The target is poly-beta-1,6-N-acetyl-D-glucosamine N-deacetylase from Planctomycetota: MSRLSSSCRKLALRAYYHGTAPFRSRMRDRLAAEGRVPVCVLFYHRVADTHPNSWSMTNAQFKQQIHWLQKHAEIVPLSEVQRRIESGHNDRIAVAITFDDGYADNCDQAIPYLIENKIPATYFVTHDSVVNQRSFPQDIAEGIPLRPNTLDQIREMAGSGIEIGAHTRTHCNVAAITDPAVLVDEIVTASRELSDLIGQPIKYFAFPYGTPNTMSAEAVRLAKQAGMQGVCSAFGAYNWPGQDPYHIRRIHGDPQFIRLKNWLTLDRRKFSVGVDFQFTPTDLSLPPVIAPITTAPGTITPAAGSLS

The starting design is a 69-residue minibinder: PDTYDDLDFDRLTDDQALRFIALAGEYYATQERIVREYGGDSALTDRKAEAAFAEFYRRAVAIAYEGRQ

Modelled complex:
């Protein structure tokens, strides 16, 4: 009975995907002719074959998705996403790949697979988890504290073509911060420390949780003042050519492959998501000017391994 | 969680799922008919296709919310 019920719902999702396919195809062709195909950015968290949970997928599922992207999309770095948004022109399916949090399991197969296939990706790490080896609160709550990446793993992937980005110091809800000094520490100071530790610049910041209620205009202003090139949300929106290129919108890398394919081949339902979104101001006063985040040659002493 | 979805397939009953599958088949046929009938006029075809999707989606949401509060 329950297996039959599950089959019906899975078949309904497949019927949506296949039933709308002619419309999606025609819509893509029209948008391509107009140069207005949106650019997609995916976010993943954990790729592992053990201890499955709601934010993980198997290595086989991930490799299947990447293989499909290699055949049906142009896989691009975040900087190219921004260039297309800013230029106001994109005529094909383009996708960037990102990861949040910093799970050690990703280095078992997923990250090596991306490196081996020369696929660009941006890996957003939570400073406290990597530096202090602190398990993530959501995993502790589920009774299985999973391991964060080691700093050596982050340095190795950075040296192999994976871009490293910042995901706050503590994986905090940025919109809940009322103390400007705490906000600077979570976003700017932590990112500068991470940059020094890995010997590479931190160009991008991803908001933990990434929903409208967990992001703030003040955090965006701080990231800009610090010299970061963009900030990432995670509430399921496309990036339309002509939008603000500083705000990179992201879609969940869903383990249900047909749902992901539907989104990436343009789901008419998503067209209105985040179109009118504005970062919410908070009731705090920001410090005047902060120094840009840079990896200055000769200022990085703990990153001796990054020079070998 | 990062998905939006006012049509949540995971919450459909068996009856709702089967009726949705039939609706999706009808919609596929409608799209093919529009292209066949209006395919010589690209702008008209696009307008007809958008209207057909809007009606399909309205009916799909109605199925999904049947019997909810």
């Amino acid at each position: 009975m329950s297996r039959l019920s599950s089959s019906c719902r899975k078949l309904a999702l497949r019927a949506y995907y296949h039933g709308t396919a002619p419309f999606r195809s025609r819509m893509r062709d029209r948008l391509a002719a107009e140069g207005r195909v949106p650019v997609c950015v995916l976010f993943y968290h954990r790729v592992a074959d053990t201890h499955p949970n709601s934010w993980s997928m198997t290595n086989a599922q991930f490799k299947q998705q990447i293989h499909w992207l290699q055949k049906h999309a142009e896989i691009v770095p975040l900087s190219e996403v921004q260039r297309r948004i800013e230029s106001g022109h994109n005529d094909r399916i383009a996708v960037a790949i990102t990861f949040d949090d910093g799970y050690a399991d990703n280095c078992d197969q997923a990250i090596p697979y991306l490196i081996e296939n020369k696929i660009p990706a941006t890996y957003f790490v939570t400073h406290d988890s990597v530096v202090n080896q602190r398990s993530f609160p959501q995993d502790i709550a589920e009774g299985i504290p999973l391991r964060p990446n080691t700093l050596d793993q982050i340095r190795e992937m950075a040296g192999s073509g994976i871009e490293i980005g910042a995901h706050t110091r503590t994986h905090c809800n940025v919109a809940a911060i009322t103390d400007p000094a705490v906000l600077v520490d979570e976003i700017v100071t932590a990112s500068r420390e991470l940059s020094d530790l890995i010997g590479q610049p931190i160009k991008y910041f991803a908001f933990p949780y990434g929903t409208p209620n967990t992001m703030s205009a003040e955090a965006v202003r701080l990231a800009k003042q610090a010299g970061m090139q963009g900030v990432c949300s995670a509430f399921g929106a496309y990036n339309w050519p002509g939008q603000d290129p500083y705000h990179i919108r992201r879609i969940h890398g869903d383990p249900q492959f047909i749902r992901l394919k539907n989104w990436l081949t343009l789901d008419r339902r998503k067209f209105s998501v985040g179109v009118d979104f504005q970062f919410t101001p908070t009731d705090l006063s920001l410090p005047p000017v902060i120094a840009p985040i840079t990896t200055a040659p000769g200022t990085i002493t703990p990153a001796a391994g990054s020079l070998s | 969680p990062d998905t939006y979805d006012d049509l949540d397939f995971d919450r459909l009953t068996d009856d709702q799922a089967l009726r949705f599958i039939a609706l999706a088949g009808e919609y596929y046929a409608t799209q093919e008919r529009i292209v066949r009938e209006y395919g010589g006029d690209s702008a008209l075809t696009d307008r007809k296709a958008e209207a057909a999707f809007a009606e399909f989606y309205r009916r799909a949401v109605a199925i999904a919310y049947e019997g909810r509060q």

The site lies along the target's N-terminal region, where A12, A15, Y16, P22 and F23 form a largely nonpolar surface bordered by R9, R26, R30, R268 and R269. The binder meets it with an N-terminal loop and two helices. All structures and outcomes here come from computational prediction, not measurement. Each step is compared with the baseline, the best design up to that point.

Step 1 is Y57M, and the predicted hold on the target is tighter. Both side chains rest against target R269 from helix 2, and some contacts elsewhere disappear, so the contacts do not explain the gain. Y57M enters the baseline.

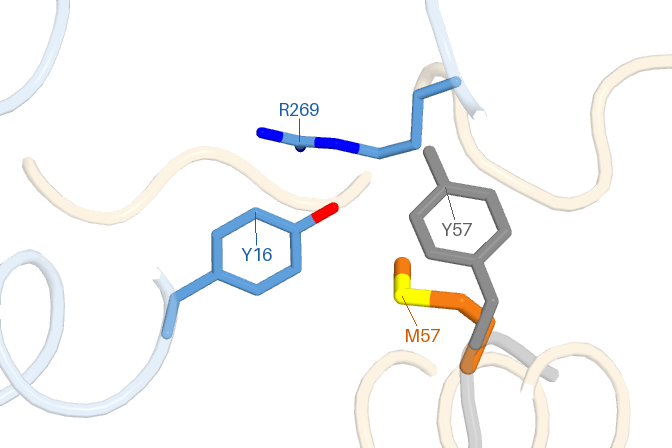
Y57M beside target Y16 and R269, with the old side chain gray, the new one orange and target residues blue. These views use one predicted model apiece and draw its polar contacts as dashes; some don't hold up in repeat predictions, and the text doesn't count them.

For predicted binding, L7K in step 2 is very harmful. The loop leucine only grazes target R269, whereas lysine forms a salt bridge with target D254 and lies against R259. The binder shifts, gaining salt bridges elsewhere while its I21 and A24 lose target A15. The new charge may draw the binder away from its nonpolar seat. The baseline stands.

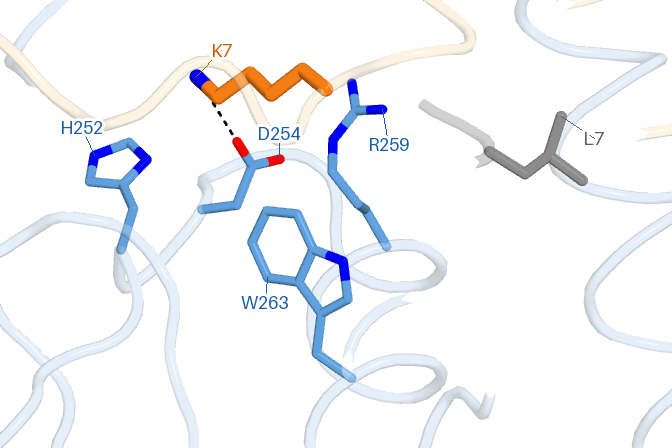
L7K near target D254 and R259, with the old binder superimposed on the new pose.

Modelling suggests that D14W, step 3, hinders recognition of the target. Early in helix 1, aspartate hydrogen-bonds to target S5 and touches C8. Tryptophan keeps C8 but exchanges S5 for L4. The lost hydrogen bond or the bulk of the ring may be responsible, and the baseline keeps D14.

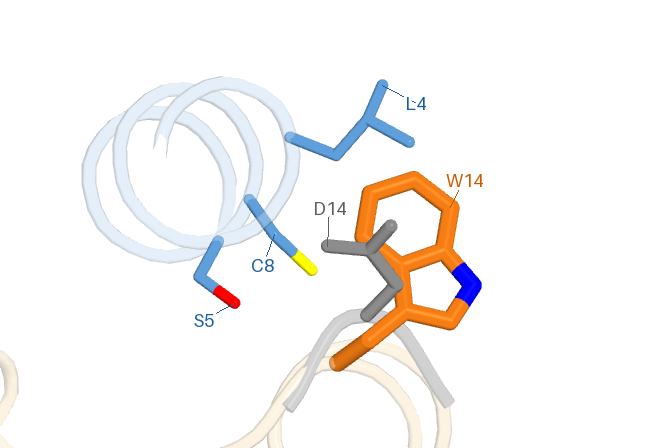
D14W beside target L4, S5 and C8.

Step 4 is D5P/E32K, and the computed hold is tighter. In the loop, D5 has no stable partner and proline only brushes target R269. In helix 1, lysine settles against target P22, which glutamate scarcely reaches. Binder D6 gains a salt bridge to target R269, while binder Y4 and L7 pick up target R268 and Y16, respectively. Proline may steady the loop by restricting its backbone, but neither replacement is tested alone. Both are carried forward.

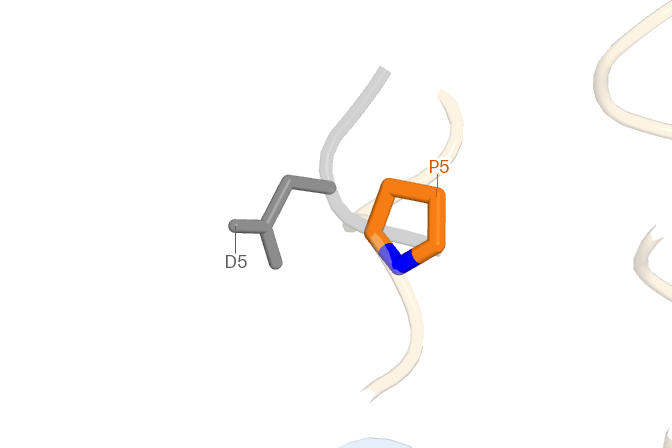
D5P, with no target residue close enough to be drawn.

For modelled binding, Y4G/Y28H in step 5 is harmful. The loop tyrosine lies against target R268 and R269, while glycine retains only a marginal contact with R269. Histidine in helix 1 preserves the contacts of Y28 with target G19 and P22. Binder D6 also loses its salt bridge, which suggests a loosened loop, although the histidine could contribute to the loss. Neither replacement is kept.

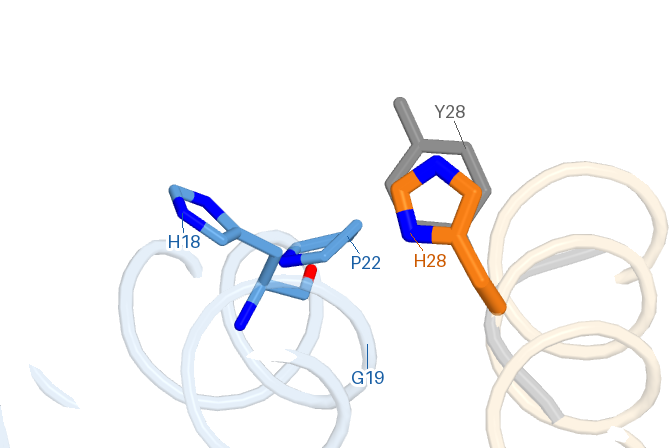
Y28H beside target H18, G19 and P22.

The prediction for step 6 is that F20N/Q31F greatly hinders recognition. In the baseline's helix 1, F20 covers target A12 and Y16, and Q31 meets target F23. The variant cannot be placed reliably, so its contacts are unknown. Small, polar asparagine plausibly suits the nonpolar patch poorly, but its effect cannot be separated from that of Q31F. The baseline is unchanged.

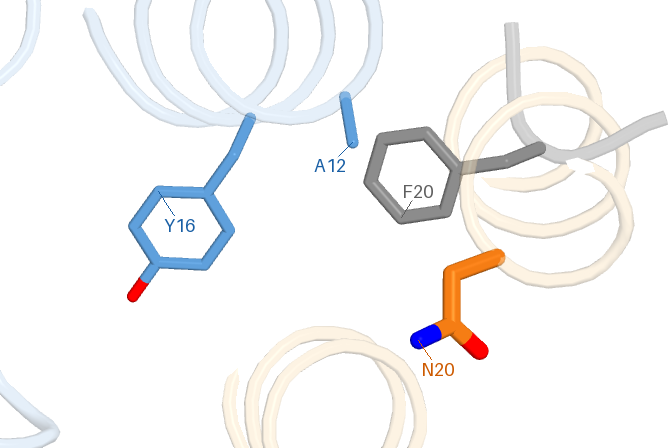
F20N with target A12 and Y16.

Step 7 is F9Y/Y27F, and the expected hold is neither tighter nor looser. With an added hydroxyl, loop residue 9 keeps target A12 and L13 but loses Y16. With its hydroxyl removed, residue 27 in helix 1 keeps target T20 and trades G19 for F23. Both remain aromatic, which may preserve enough packing. The pair is not adopted.

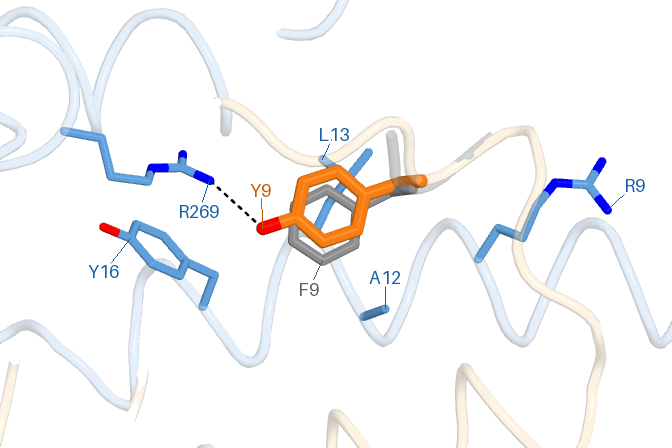
F9Y among target R9, A12, L13, Y16 and R269.

For predicted binding, D10E in step 8 is inconsequential. A backbone hydrogen bond from this loop position to target R9 gives way to glancing contacts with target R9 and Q256. The charge is conserved, and that bond appears dispensable. D10 stays.

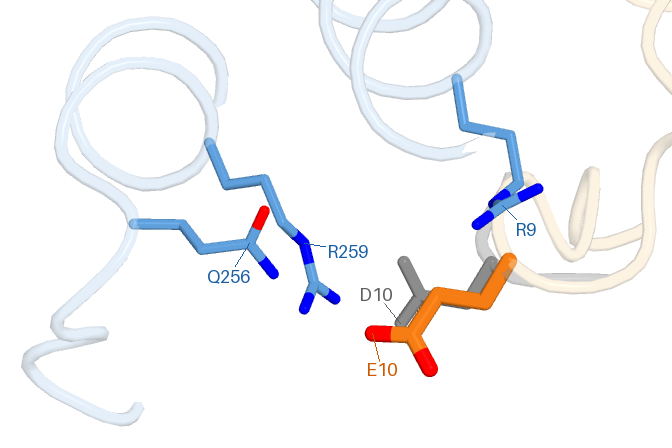
D10E near target R9, Q256 and R259.

Modelling suggests that L12M/A49F, step 9, enhances recognition. Loop residue 12 only skims target R9 and A12 in either form. In helix 2, alanine touches just target F23, whereas phenylalanine spans P22, F23 and R26. Binder Q31 also rearranges, hydrogen-bonding to the target backbone at G19 and F23. Fuller coverage by the larger side chain is a likely explanation, though a contribution from L12M is not excluded. Both join the baseline.

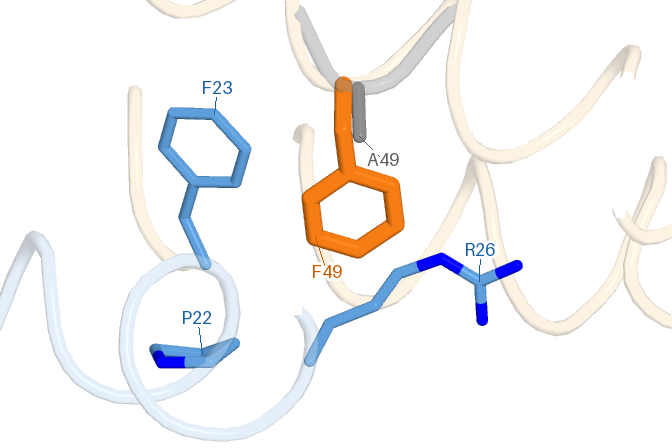
A49F beside target P22, F23 and R26.

Step 10 is D10Q/D14L, and the computed hold is essentially unchanged. Glutamine preserves the backbone hydrogen bond to target R9, which needs no particular side chain. Leucine keeps target C8 and exchanges S5 for L4, as tryptophan does in step 3. Its smaller size may explain the milder result, though D14 in this baseline also has no hydrogen bond to lose. Neither is retained.

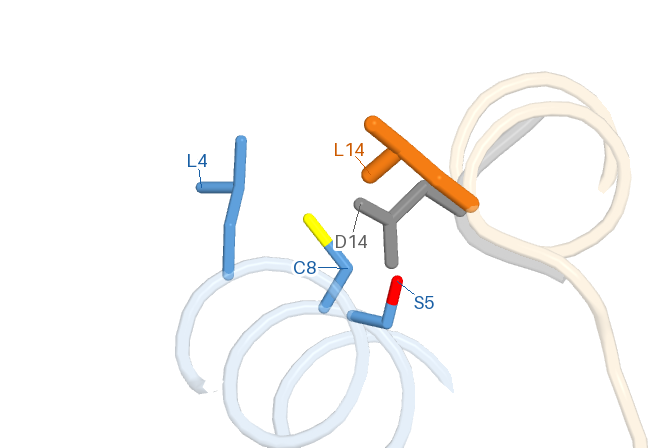
D14L beside target L4, S5 and C8.

For modelled binding, F49M/F53S in step 11 is harmful. Methionine still reaches target P22, F23 and R26. One turn along helix 2, F53 bridges target F23, R268 and R269, but serine reaches only F23. Binder S42 also loses its hydrogen bonds to target R26. Removal of the bridging ring is a plausible cause, although it is not isolated. The baseline keeps both phenylalanines.

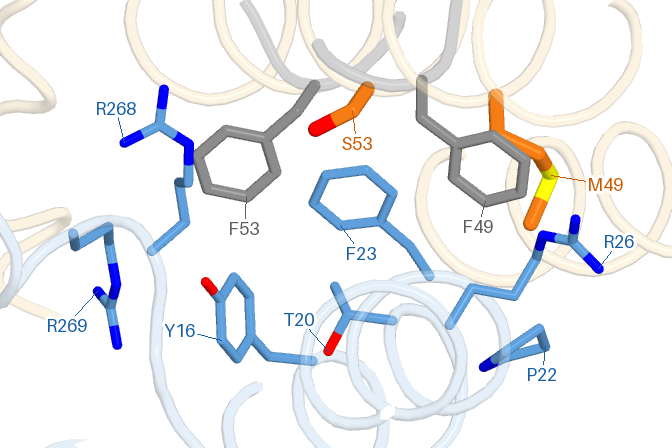
F49M/F53S with target P22, F23, R26, R268 and R269.

The prediction for step 12 is that D2N/S42E does not appreciably affect recognition. Loop residue 2 stays at the fringe of target R268 and S272. In helix 2, glutamate loses serine's side-chain hydrogen bond to target R26 and forms no salt bridge, but the backbone hydrogen bond persists and may suffice. The baseline stands.

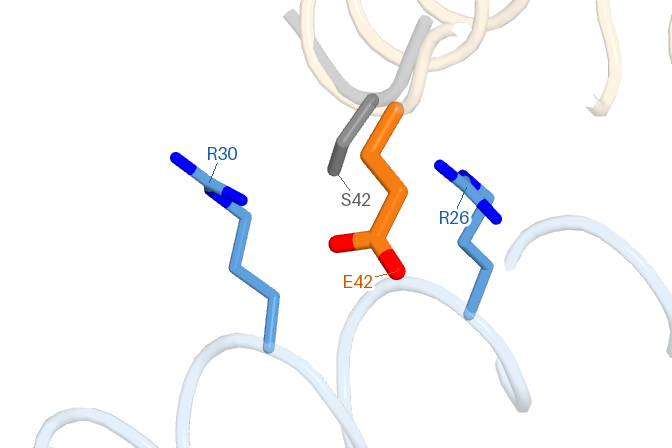
S42E near target R26 and R30.

Step 13 is F49L, and the expected hold is about the same. Leucine gives up target P22 while keeping F23 and R26. A sizeable hydrophobic side chain therefore seems adequate here, even without an aromatic ring. F49 remains in the baseline.

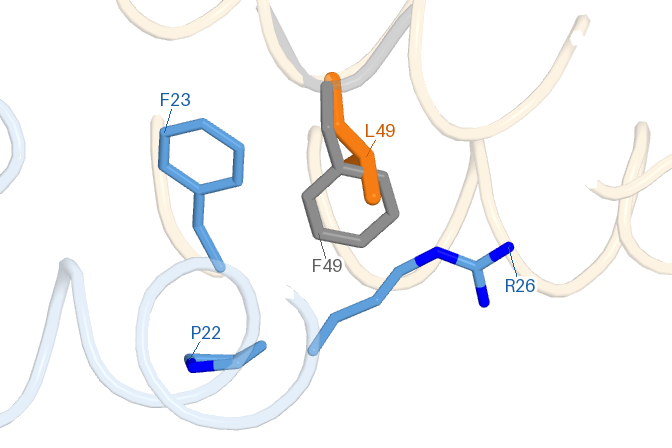
F49L beside target P22, F23 and R26.

For predicted binding, A17K/D46Q in step 14 is very harmful. In helix 1, alanine sits against target C8, while lysine extends to target L4 and S5 as well, hydrogen-bonding to the latter. In helix 2, glutamine forfeits aspartate's salt bridges to target R26 and R30 and meets P22 instead. The binder adopts a different pose, perhaps through crowding at position 17, lost charge pairing at 46, or both. The pair is dropped.

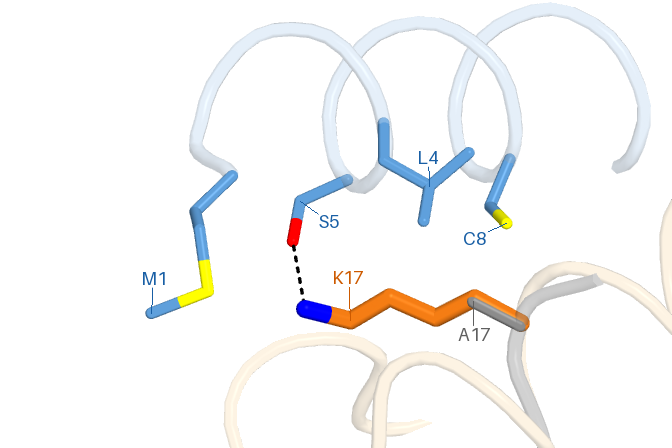
A17K near target L4, S5 and C8, with the old binder superimposed on the new pose.

Modelling suggests that A24K/E50M, step 15, greatly hinders recognition. Lysine in helix 1 adds target G19 to alanine's contact with A15, but binder I21 loses A15. Methionine in helix 2 keeps target F23 and gives up glutamate's salt bridge to R268. Binder S42 also loses its hydrogen bonds to target R26. A long, charged side chain on a nonpolar surface and a missing ion pair could each contribute. Neither replacement is kept.

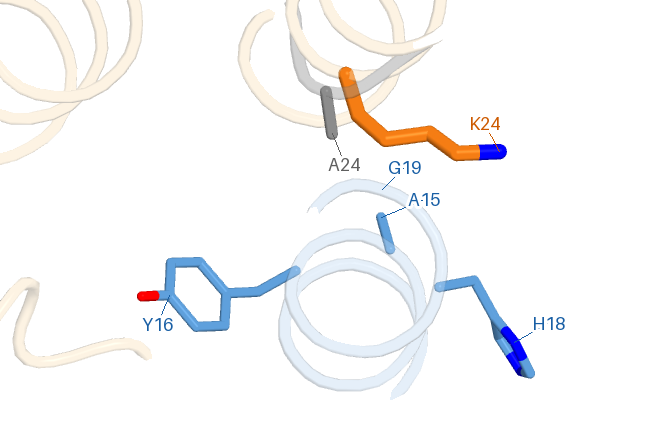
A24K among target A15, Y16, H18 and G19.

The best design is the baseline from step 9, which carries D5P/L12M/E32K/A49F/Y57M. It has a confidently modelled interface and is predicted to bind far better than the start: PDTYPDLDFDRMTDDQALRFIALAGEYYATQKRIVREYGGDSALTDRKFEAAFAEFMRRAVAIAYEGRQ

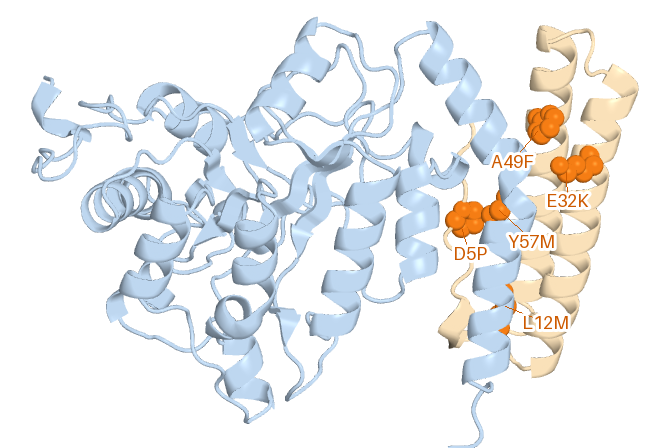
The final complex, with the target pale blue, the binder pale orange and side chains that differ from the start as orange spheres.

Overall, the predictions favor a hydrophobic binder face edged with acidic residues, although paired replacements leave many individual roles uncertain. Binder L7, F9, F20 and I21 supply nonpolar side chains to the target stretch from L11 to Y16, with small alanines at binder positions 17 and 24 where the helices meet. Aromatic residues at 27 and 28 extend this face. Around target F23, the favored binder has phenylalanine or leucine at 49 and phenylalanine at 53. Near target R269, methionine is preferred to tyrosine at 57, and the favored loop carries Y4 and P5. Binder D6, D46 and E50 provide negative charges for the target's arginines, while binder positions 2, 10 and 42 tolerate the polar alternatives tried.

The predictions argue against lysine at binder position 7 and tryptophan at 14. On the evidence of paired replacements, they also disfavor lysine at 17 or 24, removing the rings at 4, 20 or 53, and neutralizing D46 or E50.